The target is a short-chain dehydrogenase from Clostridia, or possibly one domain of it.

Target sequence: MSKFEFGIIENFENDKWYSKYEPEKYNCVSVNDDTIDKIMEGYHDELAKIKTYFQTKSQEGRGIDYAGVTLIPPESLEGFLAVIKKANERLKDKELEDLVKKINEAKACGKHIICYGL

Starting nanobody, numbered sequentially along the chain: QVQLVESGGGLAKPGGSLRLSCVATGTLPRRNVMGWYRQAPGKDRELVAEITKFGFTRYADSVKGRFTISRDDAKNAVYLQMSDLKSEDTAVYYCNIRGAEVLGGEVVDVFYWGQGTRVTVSS

Predicted starting complex, target first:
Amino acid sequence: MSKFEFGIIENFENDKWYSKYEPEKYNCVSVNDDTIDKIMEGYHDELAKIKTYFQTKSQEGRGIDYAGVTLIPPESLEGFLAVIKKANERLKDKELEDLVKKINEAKACGKHIICYGL
Amino acid sequence: QVQLVESGGGLAKPGGSLRLSCVATGTLPRRNVMGWYRQAPGKDRELVAEITKFGFTRYADSVKGRFTISRDDAKNAVYLQMSDLKSEDTAVYYCNIRGAEVLGGEVVDVFYWGQGTRVTVSS
Repeated sequence: MSKFEFGIIENFENDKWYSKYEPEKYNCVSVNDDTIDKIMEGYHDELAKIKTYFQTKSQEGRGIDYAGVTLIPPESLEGFLAVIKKANERLKDKELEDLVKKINEAKACGKHIICYGL
Repeated sequence: QVQLVESGGGLAKPGGSLRLSCVATGTLPRRNVMGWYRQAPGKDRELVAEITKFGFTRYADSVKGRFTISRDDAKNAVYLQMSDLKSEDTAVYYCNIRGAEVLGGEVVDVFYWGQGTRVTVSS
């Protein structure tokens, strides 16, 4: 079953390609595919305004890659958090509560979030 | 197991329009991104446009404002409306479906490709 996984990169490396699948290393939390689809459907315009990187810092993008690896830099976490919180006011989903905690943790420490969309 | 069939290519004059179509057969991955790539003679294949099932699009800078991608999930189809065509748009256009998998511990893009349809823009 498809899911998204969100974790924290403790020591971000500017030249690294984050292509290795290692969700335990980043202490990822999971959000199931149906919940992610609801967020993408309802908030894709807001997500598309969020600057991100796909696999590596040299591949600039916006929003979350629907199929692949996305890196969410510290400067984008406030916007990402706002979208997730707004979505969860309606959805009231435990997995989104855990994601909010992960985003707040990353934001407080100035860290990147890695997102696996598989 | 996924097969892609393109149509709609051909000859156009500068400023003209073409509409490319692609129909997929077989079982598509639930999480997929449909798109169009192109390859001009002597150049590498490049992304033209891609679209998710929720309508989230990405365009190459060179076609932004002139090309529009759309999809019809009921028909498993993806379309590229090309307007204000230029000679630099001449290429073979490939329909594609992109997914992601874990292979050997790596997250890799998985592409399914059509055979291509030629677009020629000339005076």

All structures and effects on binding described here were predicted by computation, not measured.

Round 1 combined N32I in the binder's CDR1 with R98Y in CDR3. N32 only grazed target Y66, whereas R98 formed a salt bridge with target D65 and a hydrogen bond to the A67 backbone. The pair was predicted to be neutral and was not kept. I32 found no lasting partner and Y98 merely brushed Y66 and A67, so the arginine's bonds were either dispensable or offset.

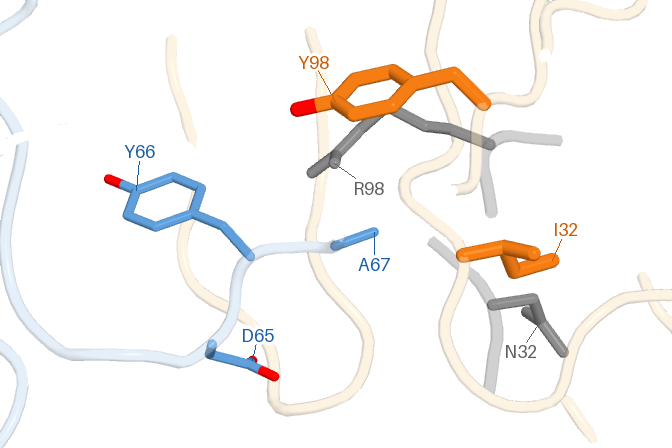
R98Y and N32I near target D65, Y66 and A67, with old side chains gray, new ones orange and target residues blue. In every panel, a dashed line is a polar contact in that particular model; the discussion ignores those that don't recur across predictions.

Round 2 tried K53P in CDR2, where the lysine paired with target D37 and hydrogen-bonded to Y66. The calculation disfavored it. Proline scarcely reached Y66, and the neighboring binder F54 lost contact with target E41. Removing a positive charge beside an acidic helix, and perhaps distorting the loop, probably accounted for the decline.

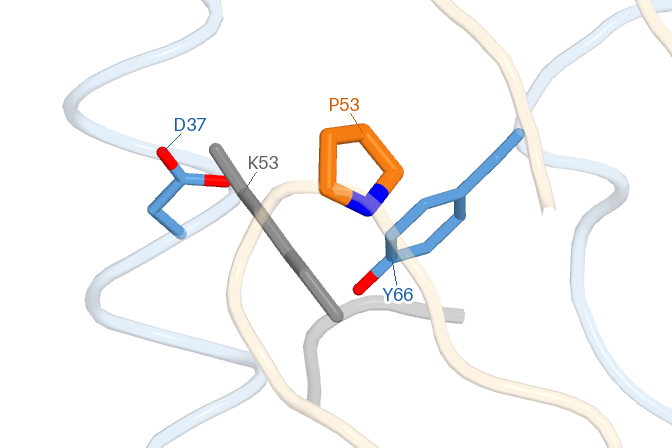
K53P with target D37 and Y66.

Round 3 tested N32M alone, at the position that skimmed target Y66. It was predicted to improve binding and became the incumbent. Methionine touched Y66 just as lightly, but binder R58 now lay against target F54. Any benefit was probably indirect, perhaps through the set of CDR1.

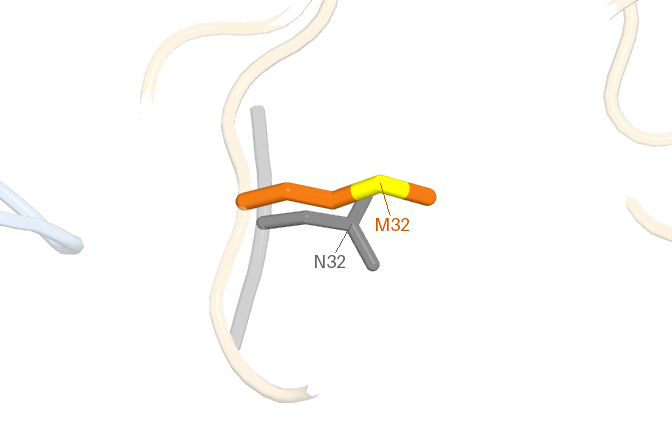
N32M, with no target residue close enough to be drawn.

Round 4 made the changes F54H and V107N. Binder F54 rested on target D37, M40, E41 and Y66. In CDR3, V107 shared a backbone hydrogen bond with target S19 and nestled among Y21, V69, Y116 and L118. The variant underperformed badly in silico, and could not be placed reliably on the target. Both changes put polar groups at well-packed positions, and either could have been responsible.

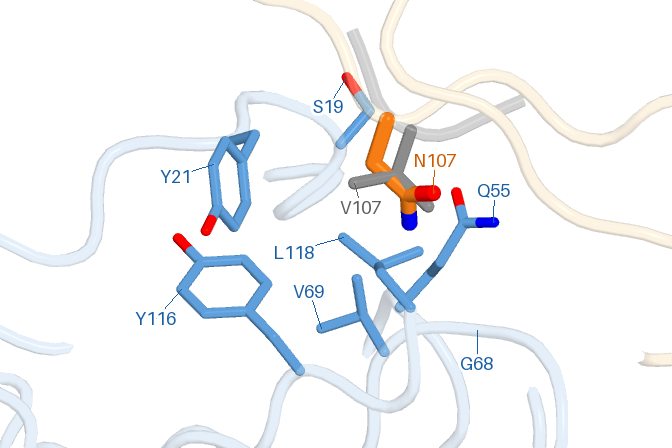
V107N with target S19, Y21, Q55, G68, V69, Y116 and L118.

Round 5 introduced A100P and D109P in CDR3, where A100 sat against target A67 and D109 barely reached it. This was predicted to be strongly deleterious. P100 contacted both A67 and L118, while P109 held no contact. Proline restricts the backbone and lacks an amide hydrogen, so the pair may have strained the loop.

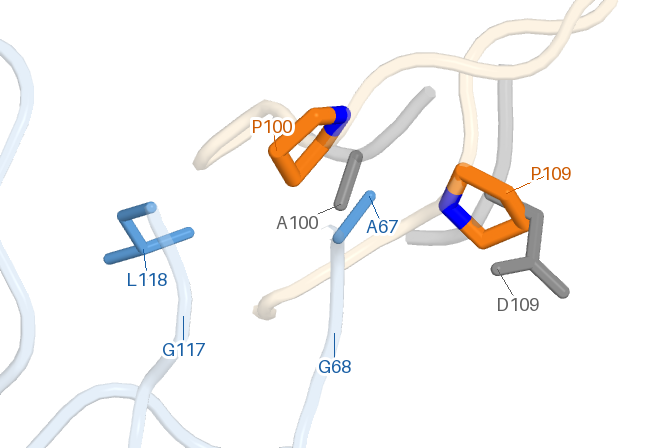
A100P and D109P with target A67, G68, G117 and L118.

Round 6 brought together R30K, F54P and A100V. In the incumbent, R30 lightly touched target D33, F54 covered D37, M40, E41 and Y66, and A100 met A67. The set was predicted to impair binding. K30 grazed target S2, P54 kept the phenylalanine's partners, and V100 added L118. Binder T52 gained packing with Y66, but the K53 salt bridge to D37 and the R58 contact with target F54 disappeared. Those losses may have mattered, though no single change could be blamed.

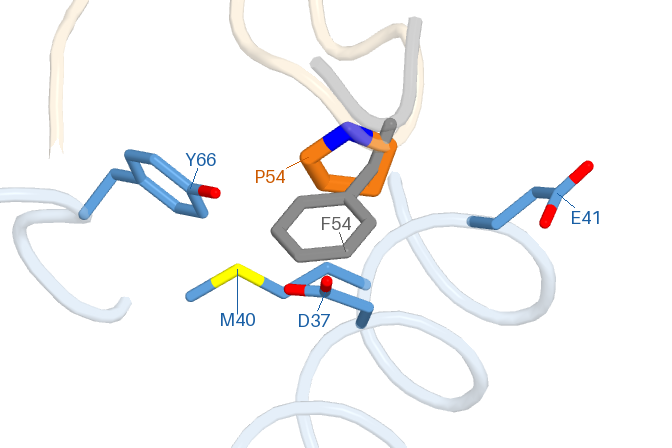
F54P with target D37, M40, E41 and Y66, the old binder laid onto the new pose.

Round 7 changed only the alanine facing target A67, with A100K. The calculation strongly disfavored it, and no dependable binding arrangement emerged. Proline and valine had also appeared here in poorer designs, which suggests a tight space suited to a small side chain.

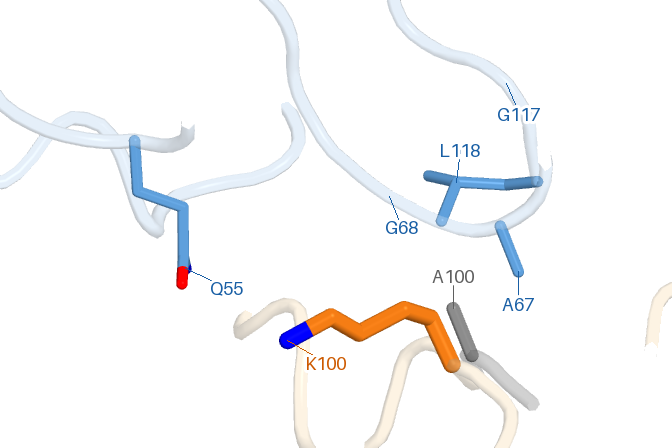
A100K with target Q55, A67, G68, G117 and L118.

Round 8 combined R31S, F54W and G99P. Binder R31 lay against target F4, Y66, A67 and L118, bridged to D33 and hydrogen-bonded to the L118 backbone. F54 occupied its patch around M40, and G99 skimmed A67. Binding was predicted to suffer severely. S31 only brushed A67 and L118, P99 remained marginal, and R98 lost its bond to A67. W54 contacted target F4, I36, M40 and Y66 and hydrogen-bonded to D37 and H44, while binder F56 and V107 also gained contacts. These gains plausibly failed to replace the long, charged anchor at position 31, although the changes were not separated.

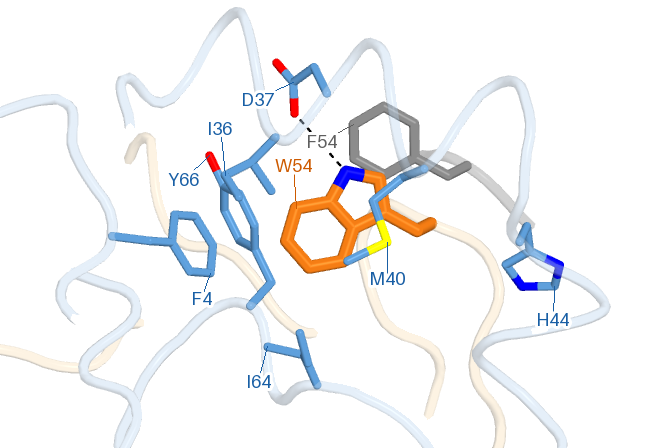
F54W with target F4, I36, D37, M40, H44, I64 and Y66.

Round 9 paired R31K, at that same residue between target D33 and L118, with G104R, at a CDR3 position lacking a regular partner. The variant outperformed the incumbent in silico and replaced it. K31 retained the D33 salt bridge, hydrogen-bonded to the backbones of K3 and L118, and lay against F4, D33, Y66 and L118. Binder R30 gained a salt bridge to D37 and F56 met M40, though V102 left L118. R104 stayed unengaged. Lysine's compact charged tip may have fitted the site better, but the credit belonged to the pair.

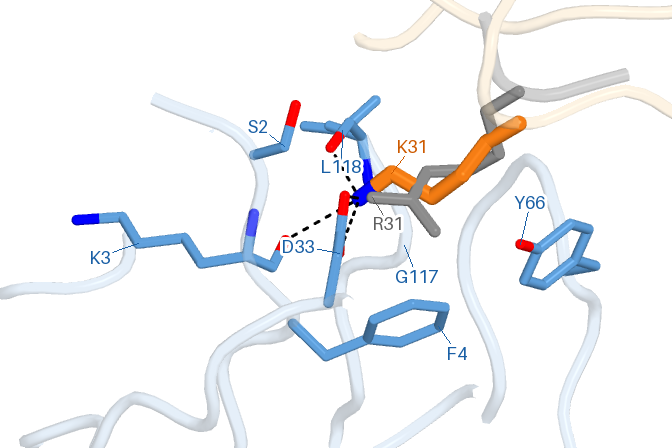
R31K with target S2, K3, F4, D33, Y66, G117 and L118.

Round 10 examined V107N alone. The valine was backbone-bonded to target S19 and surrounded by S19, Y21, V69, Y116 and L118. The change was predicted to be highly deleterious. Asparagine preserved the backbone bond and contact with V69 and L118, but lost the packing with S19 and the tyrosines. A new backbone hydrogen bond from binder G55 to target H44 did not compensate. This largely hydrophobic pocket evidently suited a nonpolar side chain better than an amide.

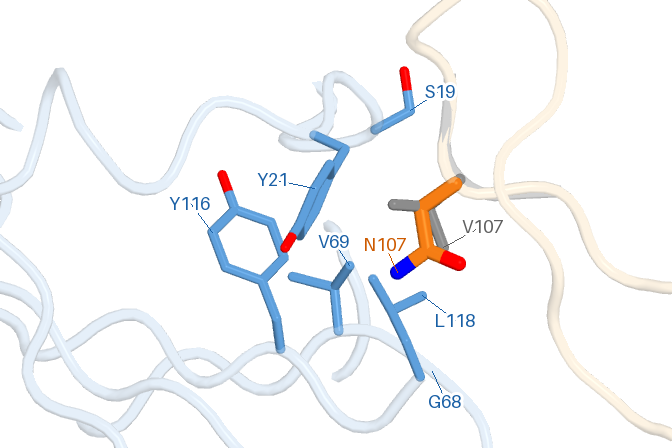
V107N with target S19, Y21, G68, V69, Y116 and L118.

Round 11 applied R58W, G105N and E106A. Binder R58 leaned on target F54, G105 made a backbone hydrogen bond with Y21, and E106 hydrogen-bonded to S19 while lying along K20. Together they were heavily disfavored by the calculation. N105 kept the backbone bond, but W58 lost its partner and A106 only skirted S19 to Y21. Binder T52 gained packing with Y66, while K53 lost it and K31 lost packing with D33. The missing R58 and E106 contacts were likely contributors.

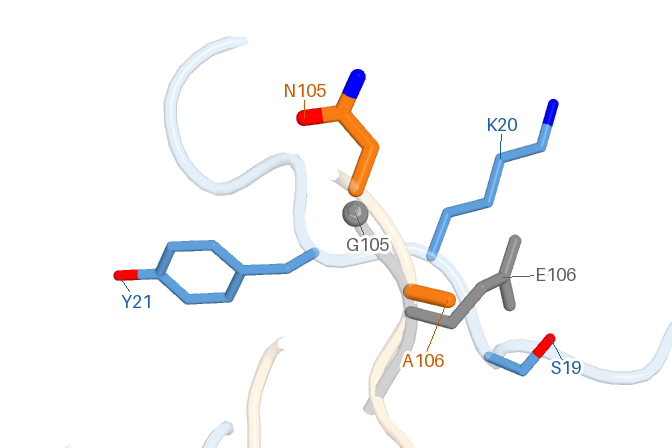
E106A and G105N with target S19, K20 and Y21.

Round 12 altered CDR3 with G99L, V102G and G105A. G99 grazed target A67, V102 rested on Y21, and G105 bonded to the Y21 backbone. The variant fell far below the incumbent in silico, and its placement was too uncertain to assign contacts. Deleting the valine side chain may have both uncovered Y21 and loosened the loop, but this was not tested alone.

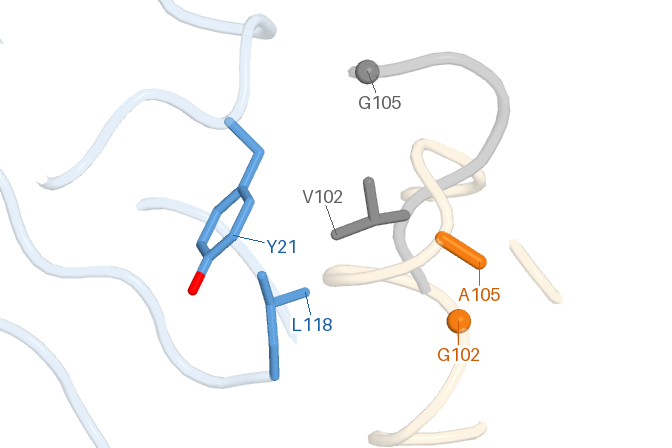
G105A and V102G with target Y21 and L118, the variant laid onto the earlier design's pose.

Round 13 tried T52D in CDR2, where the threonine lightly touched target Y66. It was predicted to be beneficial and was carried forward. The aspartate only brushed M40 and Y66, while the backbone of binder G55 gained a hydrogen bond to target H44. Aspartate often stabilizes turns, so it may have helped by shaping CDR2.

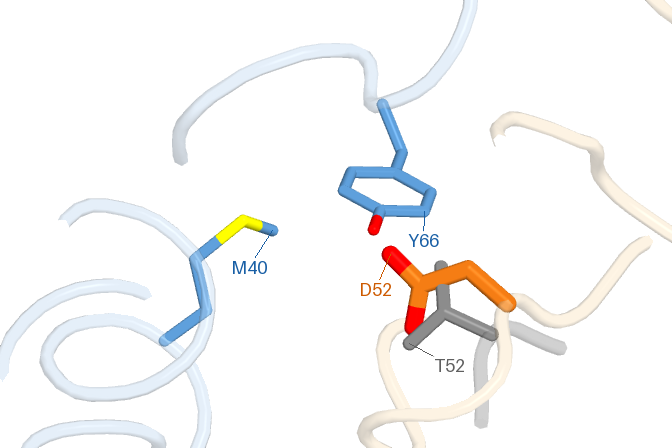
T52D with target M40 and Y66.

Round 14 tested G55H, replacing the glycine whose backbone bonded to target H44. The calculation showed no clear preference, and the incumbent stayed. Histidine kept the same bond, as expected for an interaction that needs no particular side chain.

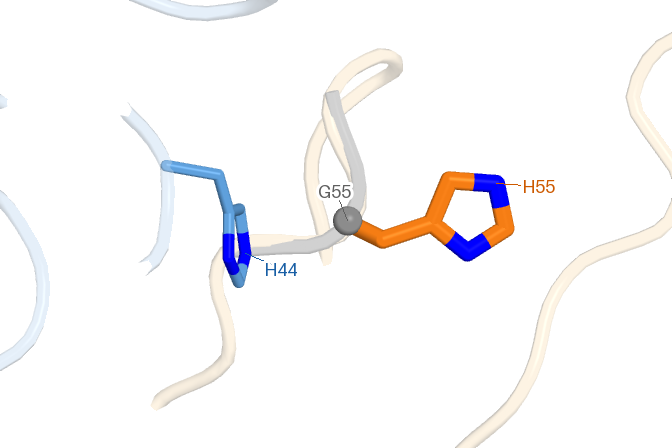
G55H with target H44.

Round 15 combined G55H with G99I and L103R. G55 bonded to target H44, G99 skimmed A67, and L103 had no persistent contact. The calculation favored this combination, which became the incumbent. Contacts at all three positions were essentially unchanged. Elsewhere, binder K31 gained a hydrogen bond to the target M1 backbone and D52 settled against Y66, while R30 lost its salt bridge to D33. Since G55H alone had been neutral, the gain probably involved the CDR3 changes, perhaps through loop shape or added positive charge near an acidic target.

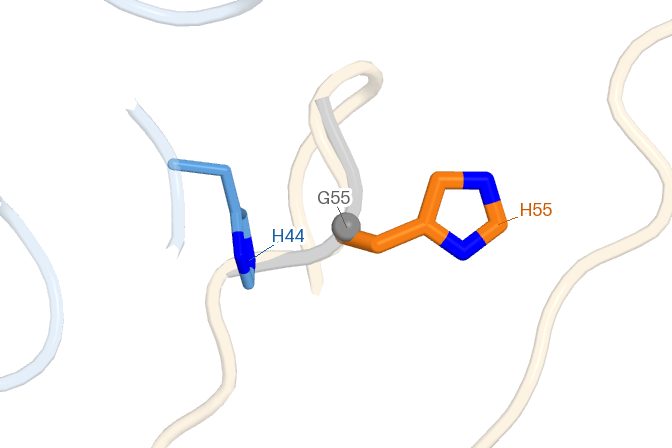
G55H with target H44.

Round 16 made V102L and G105L, at the binder residues meeting target Y21 through side chain and backbone respectively. The pair was predicted to leave binding about the same and was not adopted. Both interactions survived, although V107 lost contact with Y21. Position 102 apparently accepted another aliphatic residue, and position 105 did not strictly require glycine.

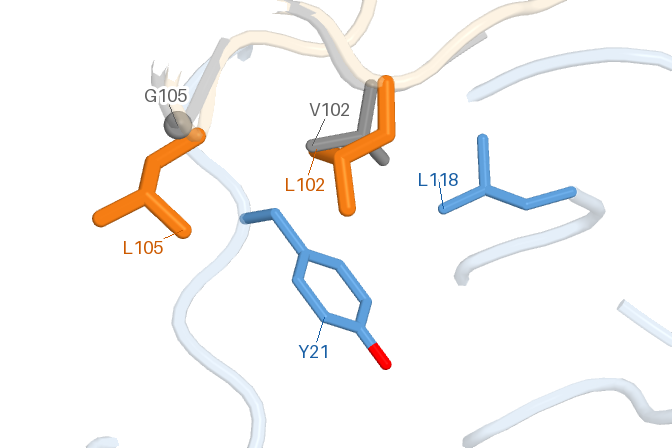
G105L and V102L with target Y21 and L118.

The best design was that of round 15, carrying R31K, N32M, T52D, G55H, G99I, L103R and G104R. It far outperformed the starting nanobody in silico, with a confidently modelled interface.

Final sequence: QVQLVESGGGLAKPGGSLRLSCVATGTLPRKMVMGWYRQAPGKDRELVAEIDKFHFTRYADSVKGRFTISRDDAKNAVYLQMSDLKSEDTAVYYCNIRIAEVRRGEVVDVFYWGQGTRVTVSS

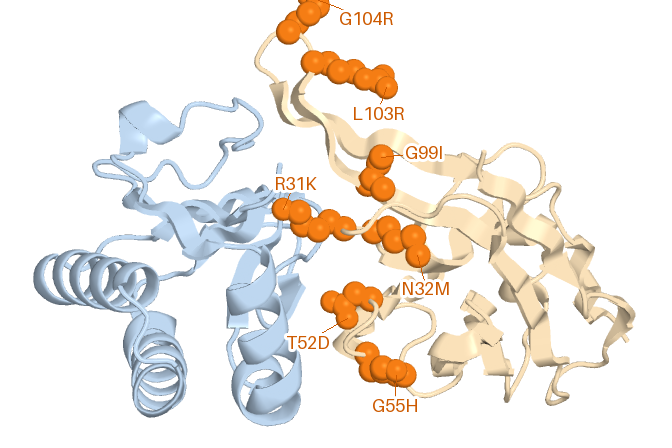
The final complex, with the target pale blue, the binder pale orange and side chains that differ from the start shown as orange spheres.

Against this target, the predictions favor positive charges at binder positions 30, 31 and 53, facing the acidic helical residues D33, D34 and D37. Position 31 appears to need a long side chain that also reaches the backbone at the target's chain ends. Binder F54 and F56 supply aromatic cover around target M40, with D52 beside Y66, M32 as probable indirect support and R58 against target F54.

In CDR3, the predictions favor a small residue at 100, an aliphatic one at 102 against target Y21, and valine at 107 in the pocket of Y21, V69, Y116 and L118. Positions 105 to 107 hold the S19 to Y21 loop through backbone bonds and the E106 side chain. Binder positions 55, 98, 103 and 104 seem more permissive. The clearest things to avoid are proline at 53, lysine at 100 and a polar amide at 107. On the weaker evidence of combined changes, the predictions also discourage prolines in CDR3 and shortening the side chains at 31, 102 or 106.